The target is an SCP2 domain-containing protein from Neobacillus massiliamazoniensis. The site is a mostly helical surface where leucines, isoleucines and aromatic rings lie among charged and polar side chains.

Target sequence: MDEAVQTFINELKGREDLLQLVTNTEFQLSFFCGNQIFRMAFQNGDVFLLYEEDELLMNNKISGKQKELEELLEGKETLRSLMRKKQLMVSAPFRTILLLESIFYLTKASGSLREII

Starting minibinder, 77 residues: SEEVVRKLYELARENADDQDTLTIIYILIQEVMDGVEIDEEVVEELSKLSREVLERLLEIFEGKDEAYAEVLRRRLQ

Structure prediction before any mutation:
């Protein structure tokens, strides 16, 4: 999980096209994987690790097993697909779920997207 | 198709200050790239877009992906 989270953050930081989705938004996302919790913040067009919950940011939560969380972070499965299969549980507004899904999927999408833009 | 995705990105840049519209456009980019039909949950979100954005989306999909274009025509009714 640590490596998958850090790799995702590092890659998203290089995606100026995707970071525009979070230019005017502020929230945090907590991954619950067994007894481990991994947090990241999306704010001011940036993404970064949080070492503890930020009381000022809306907290969104995704819970599941390590394999399914890694599949999400690696763009191998979409967030909505994993939710429909009941492999992940999500606590977030629906519009935030769509925003997160596009970010997770397109960060790892094939090079074809980068070739188009 | 590559042309549809490119036009969707152009529309996204034109709507950079509207997070709700941006989110829907990026979900459409994802669905087009994945080669899937529009998800019913996304269809419902289209009703929240301005008429101007819906018309621009129809222009992008018409003649390129008729399943998406039909959904957009119905929303413009």
């Amino acid at each position: 999980m640590d490596e998958a989270v850090q790799t995702f953050i590092n890659e998203l930081k290089g995606r100026e096209d995707l970071l525009q989705l979070v230019t005017n938004t502020e929230f945090q996302l907590s991954f619950f994987c067994g007894n481990q919790i991994f947090r990241m913040a999306f704010q001011n067009g940036d993404v970064f690790l949080l070492y503890e919950e930020d009381e000022l940011l809306m907290n969104n939560k995704i819970s599941g097993k390590q394999k399914e969380l890694e599949e999400l972070l690696e763009g191998k499965e979409t967030l909505r697909s994993l939710m429909r299969k009941k492999q992940l549980m999500v606590s977030a507004p629906f519009r935030t779920i769509l925003l997160l899904e596009s970010i997770f999927y397109l960060t790892k999408a094939s090079g074809s997207l980068r070739e188009i833009i | 198709s590559e042309e549809v995705v490119r036009k969707l990105y152009e529309l996204a840049r034109e709507n950079a200050d509207d997070q709700d519209t941006l989110t829907i456009i990026y979900i459409l980019i994802q669905e087009v790239m994945d080669g899937v039909e529009i998800d019913e949950e996304v269809v419902e979100e289209l009703s929240k877009l301005s008429r101007e954005v819906l018309e621009r989306l129809l222009e992008i999909f018409e003649g390129k992906d008729e399943a998406y274009a039909e959904v957009l025509r119905r929303r413009l009714q």

All structures and outcomes here are computed predictions, not measurements.

At the start, binder helix 1 lies against target L113, I116 and I117, helix 2 runs across target L21, L98, L99 and Y105, and helix 3 meets target F94 and nearby arginines. Each candidate is made from the template, the best design so far, and replacements always refer to the binder.

Y9R/V42L replaces a helix 1 tyrosine resting on target D17, L113 and I117, and a helix 3 valine grazing target R80. In this variant, predicted recognition of the target is poorer than in the template. The arginine keeps those neighbours and pairs with target D17 but sits close to target R15, while the leucine finds no lasting partner. Charge repulsion may contribute, though either replacement could be responsible.

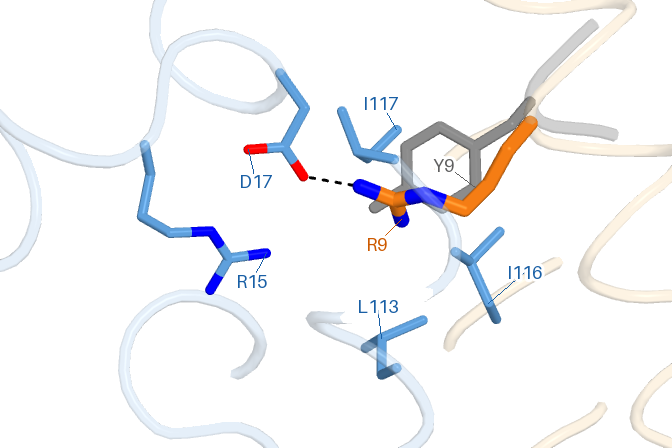
Y9R beside target R15, D17, L113 and I117, with the old side chain gray, the new one orange and target residues blue. Only one of the repeated predictions is pictured each time, with dashes for its possible hydrogen bonds; the text follows the consensus of the predictions, so the two can differ.

R6H/D39V removes an arginine lying against target I116 and a loop aspartate salt-bridged to target R80 and R84. Compared with the template, this binder shows a large loss of predicted affinity. It cannot be placed reliably, so blaming the missing salt bridges is only a guess.

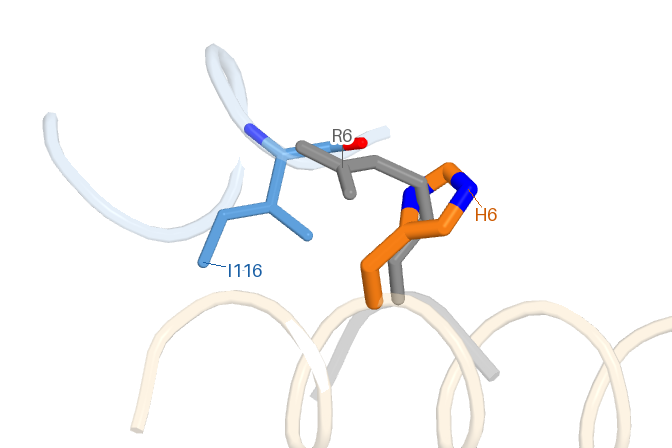
R6H near target I116.

A12K lengthens a helix 1 alanine that just brushes target Q20. The variant is predicted to be a much weaker binder than the template. No dependable binding geometry emerges, but the position may have little tolerance for a long, charged side chain.

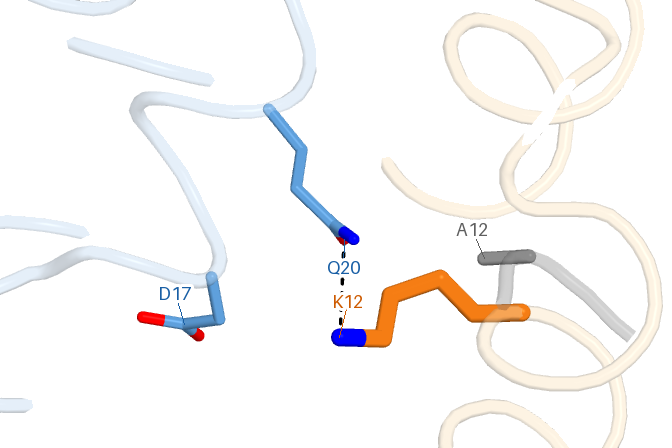
A12K with target D17 and Q20.

Q19Y/T23I alters helix 2, where the glutamine hydrogen-bonds to target T25 and touches L99, and the threonine nestles among target R95, L98 and L99. Predicted binding is sharply down against the template. The modelled placement is uncertain; added bulk or lost polar groups could be the trouble at either position.

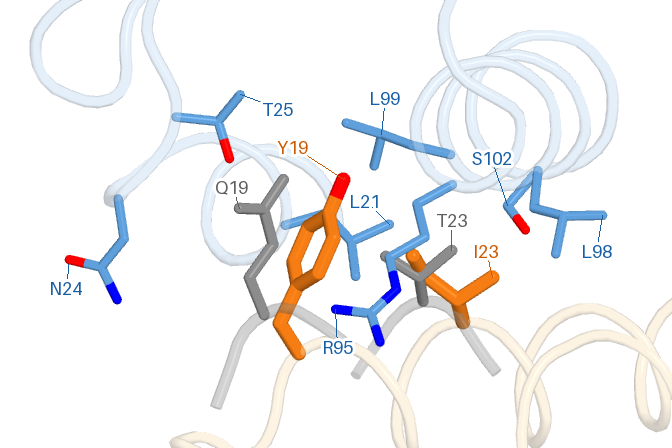
Q19Y/T23I among target T25, R95, L98 and L99.

D17G strips the side chain from a binder loop residue that scarcely reaches target N24. Benchmarked against the template, it ranks about equally for predicted binding and is not kept. The glycine makes a backbone hydrogen bond to target N24, apparently with little net benefit.

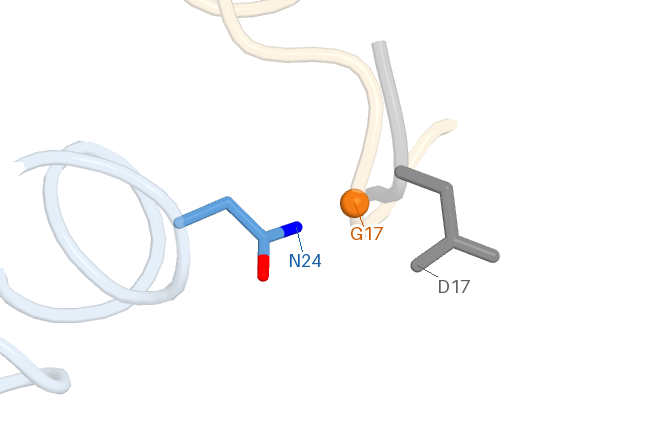
Binder D17G next to target N24.

V42I adds a carbon to the helix 3 valine at the edge of target R80. Predicted recognition is greatly improved, and this candidate becomes the template. The isoleucine reaches target L98, while binder D39 stops packing against target R80. It probably fills a hydrophobic gap that valine leaves open. Shape seems to matter too, since leucine made no steady contact here.

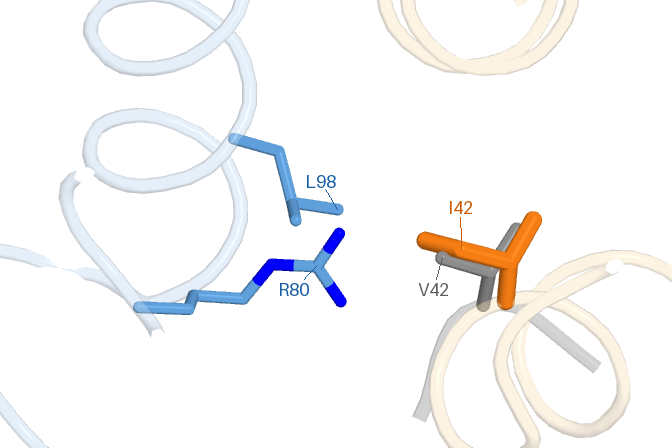
V42I with target R80 and L98.

D39P/I42V exchanges the aspartate paired with target R80 for proline and shortens the isoleucine on target L98. Relative to the new template, it shows a large loss of computed affinity. Both new residues merely skim target R80, and binder Q19 no longer packs against target T25. Undoing the isoleucine's gain could explain much of this, leaving the proline's share unknown.

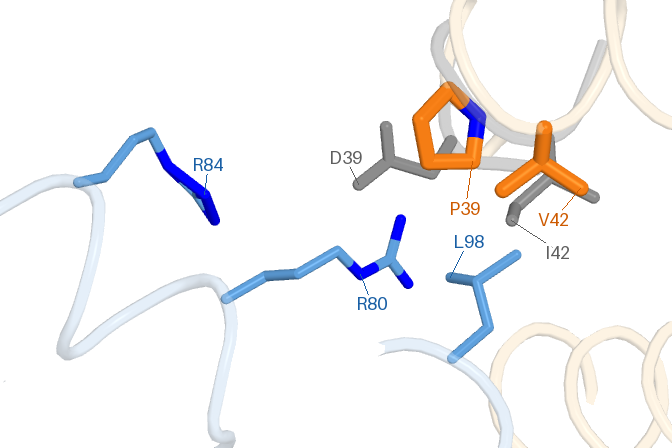
D39P/I42V beside target R80, R84 and L98.

Y9K/E41F changes the tyrosine on target D17, L113 and I117, and a helix 3 glutamate that touches target F94 and pairs with R80 and R84. This is expected to be a far weaker binder than the template. The lysine meets target I116 and I117, hydrogen-bonding to the I116 backbone. The phenylalanine retains only target F94, and binder Q19 loses its packing against target T25. Losing the tyrosine ring, the salt bridges or both is the likely cost.

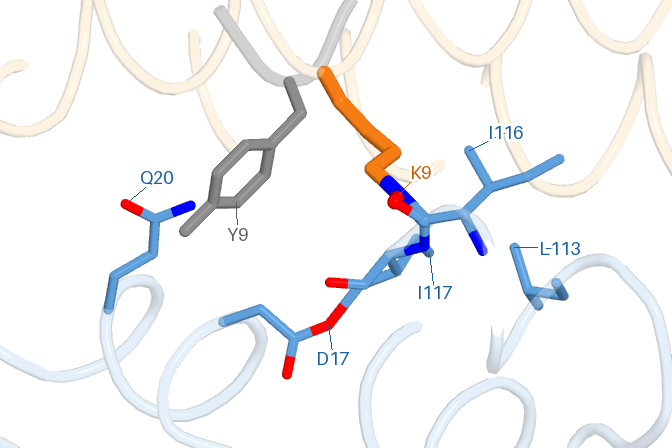
Y9K among target D17, L113, I116 and I117.

E2W/M33K replaces a helix 1 glutamate against target I116 and a helix 2 methionine against target S110 and L113. Modelled binding is down from the template. The tryptophan covers target S112 and I116, while the lysine hardly reaches target L106 and A109. Binder I29 gains target L106, and binder Y9 loses target I117. Trading methionine for a charge in these nonpolar surroundings may outweigh anything the tryptophan adds.

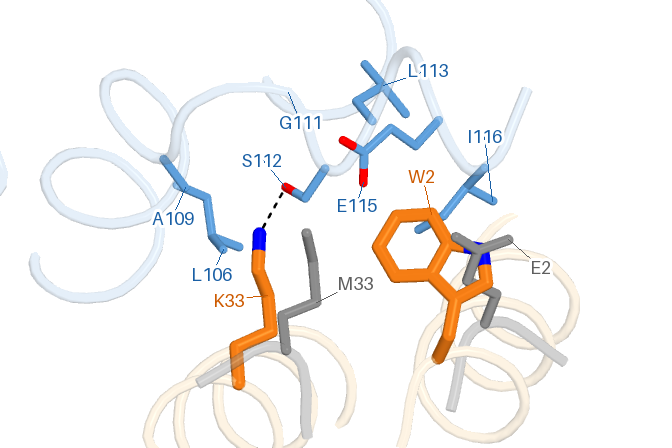
E2W/M33K with target L106, A109, S112, L113 and I116.

R6Q/R13A removes two helix 1 arginines with only glancing contacts, the first with target I116 and I117, the second with target Q20. It ranks far below the template for predicted binding. The glutamine still brushes target I116, and the alanine has no stable contact. Such small differences do not explain the drop.

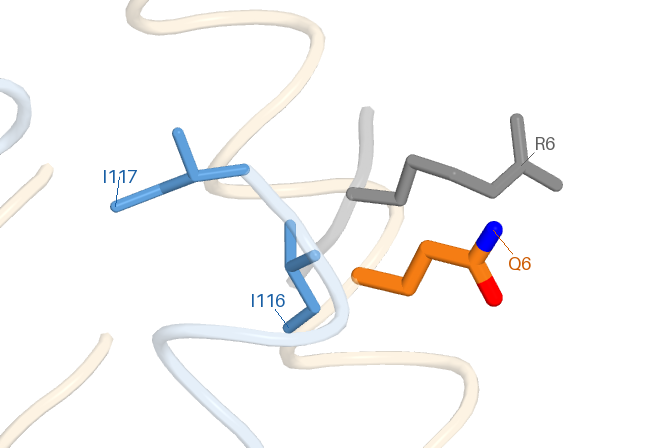
R6Q near target I116 and I117.

Y26R/E31R changes helix 2. The tyrosine lies against target D17, L18 and L21, hydrogen-bonding to Q20 and the D17 backbone, while the glutamate only grazes target R80 in this template. Predicted recognition is far poorer, and no trustworthy arrangement is found. Arginine plausibly substitutes badly for a ring among leucines, although that replacement is not tested alone.

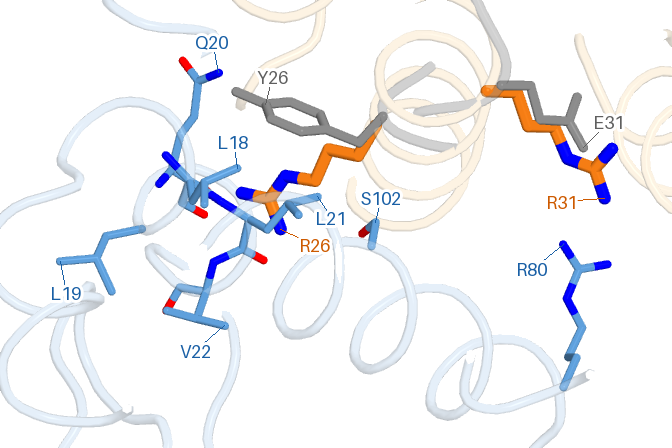
Y26R/E31R laid onto the earlier design's pose, with target L18, Q20, L21 and R80.

E41Q/I42N puts amides in place of the glutamate at target R80, R84 and F94 and the isoleucine at target L98. Compared with the template, it shows a large loss of predicted affinity. Both amides hydrogen-bond to target R80, and the glutamine keeps F94, but the glutamate's salt bridges and the isoleucine's packing are gone. Binder I29 gains target L106 as binder Q19 loses target L99. Neutral hydrogen bonds seem poor compensation here.

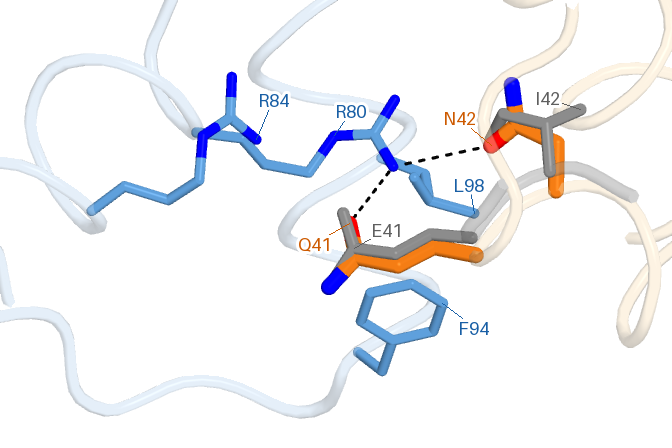
E41Q/I42N facing target R80, R84, F94 and L98.

Y9G/A12E deletes the ring on target D17, L113 and I117 and puts an acid in place of the alanine near target Q20. The variant is modelled as much the weaker binder. The glycine scarcely meets target I117, and the glutamate holds no contact. Binder R13 finds the target I117 backbone, but binder Q19 and D20 lose packing against target T25, L99 and R95, suggesting that the disturbance spreads to helix 2.

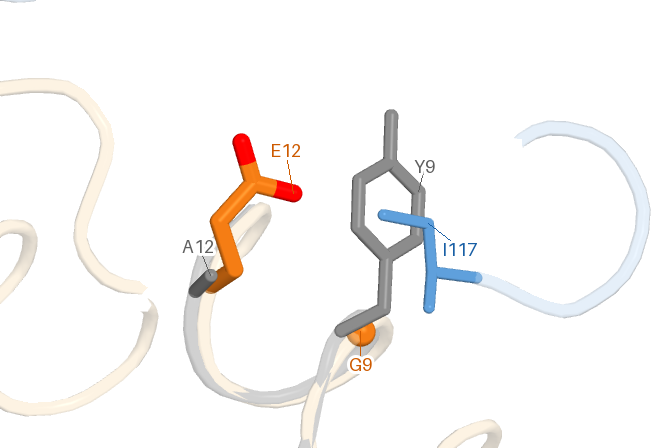
Y9G/A12E near target I117, with the old binder laid onto the new pose.

R13Q/K64A replaces the arginine brushing target Q20 and a loop lysine with no consistent target contact. Predicted binding is up, and both replacements join V42I in the template. The glutamine hydrogen-bonds to target Q20, while the alanine remains unengaged. Binder I27 gains target S102, and binder Q19 loses packing against target T25. The new hydrogen bond is a plausible cause, though reduced positive charge could also help.

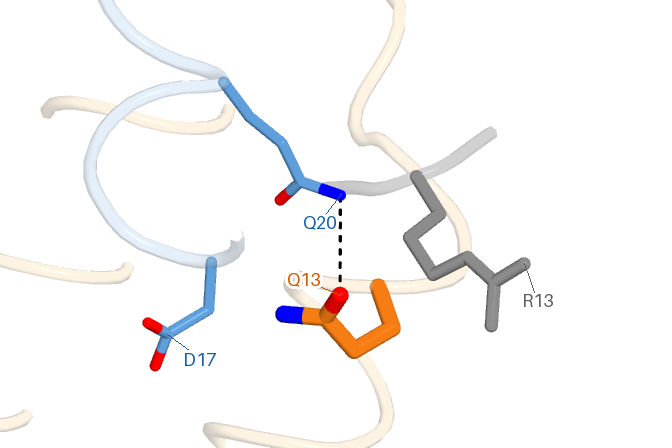
R13Q beside target D17 and Q20.

D20N neutralizes a helix 2 aspartate that holds target R95 through packing, a backbone hydrogen bond and a salt bridge. It ranks about level with the template for predicted binding and is not carried forward. Asparagine keeps the packing and backbone bond and hydrogen-bonds in place of the salt bridge, so this charge appears dispensable.

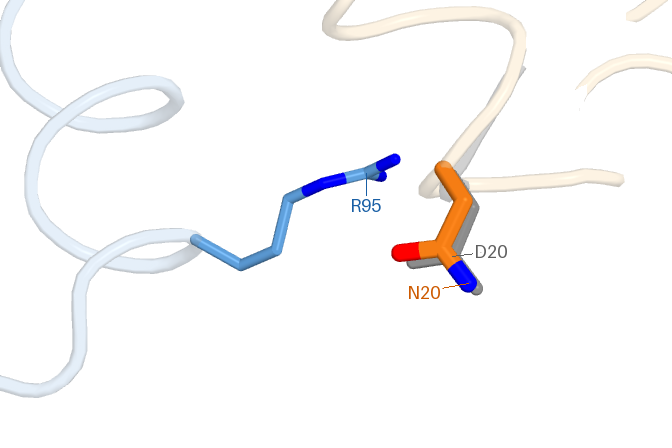
D20N against target R95.

E31K/R75Q reverses the charge of a glutamate now paired with target R80 and changes a helix 5 arginine with no lasting target contact. Predicted recognition is improved, and the template takes both replacements. The lysine sits near the like charge of target R80, and the glutamine stays out of steady contact. Binder I27 loses target L98, and binder D39 and E41 lose their salt bridges to target R84. These contacts do not account for the gain.

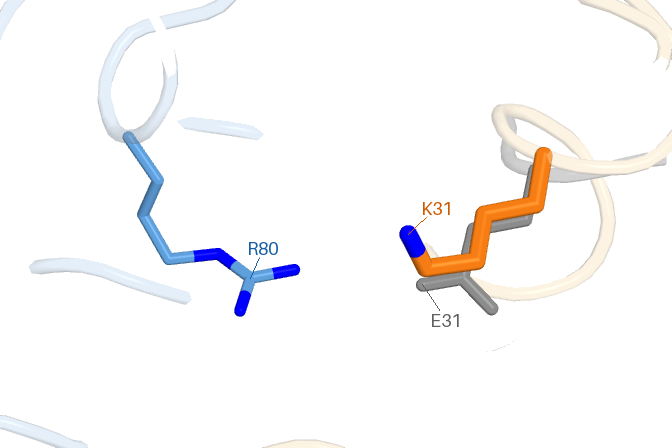
E31K next to target R80.

E2D/Y9I shortens the glutamate on target I116 and replaces the tyrosine, which now hydrogen-bonds to target D17 besides resting on D17, L113 and I117. Against the template, this binder shows a loss of predicted affinity. The aspartate keeps target I116, but the isoleucine reaches only I117. The hydrogen bond to target Q20 passes from binder Q13 to Y26, binder L22 loses target L21, and binder I27 trades target S102 for L98. The tyrosine's lost reach is the likelier cause, though it is not isolated.

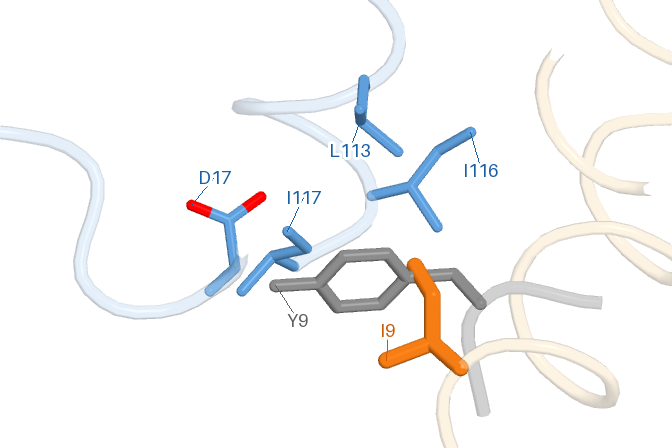
Y9I among target D17, L113, I116 and I117.

The best design overall carries R13Q/E31K/V42I/K64A/R75Q. It is predicted to bind far better than the start, with a confidently modelled interface.

Final sequence: SEEVVRKLYELAQENADDQDTLTIIYILIQKVMDGVEIDEEIVEELSKLSREVLERLLEIFEGADEAYAEVLRRQLQ

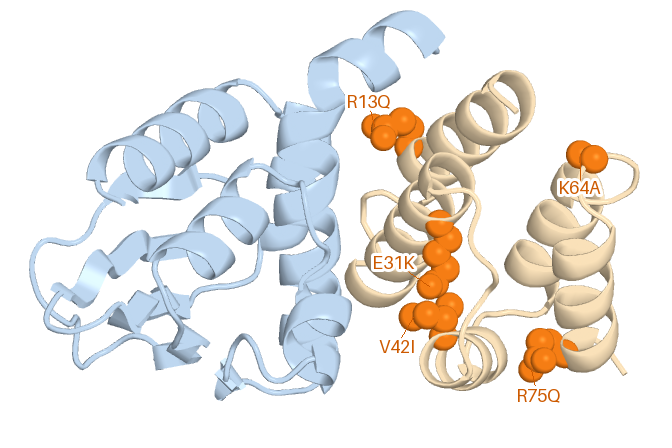
The final complex, with the target pale blue, the binder pale orange and side chains that differ from the start as orange spheres.

The predictions favor a binder that covers the target's hydrophobic patches and meets the polar groups around them. The clearest preference is isoleucine at binder position 42, against target L98. On helix 2, the modelled interface rests on binder Y26 among target L18, L21 and L106, a compact T23 against target L98 and L99, and hydrogen bonds from binder Q19, Q30 and D34. Either aspartate or asparagine serves at position 20. Acidic binder D39, E41 and E45 meet target R80 and R95. On helix 1, the predictions favor tyrosine at 9, alanine at 12 and glutamine at 13, although Q13, like K31, A64 and Q75, is supported only as part of a pair.

They disfavor lysine at binder position 12 and, on the less direct evidence of paired replacements, losing either interface tyrosine, enlarging positions 19 and 23, charging position 33, replacing R6, removing the acids at 39 and 41, or making position 42 polar.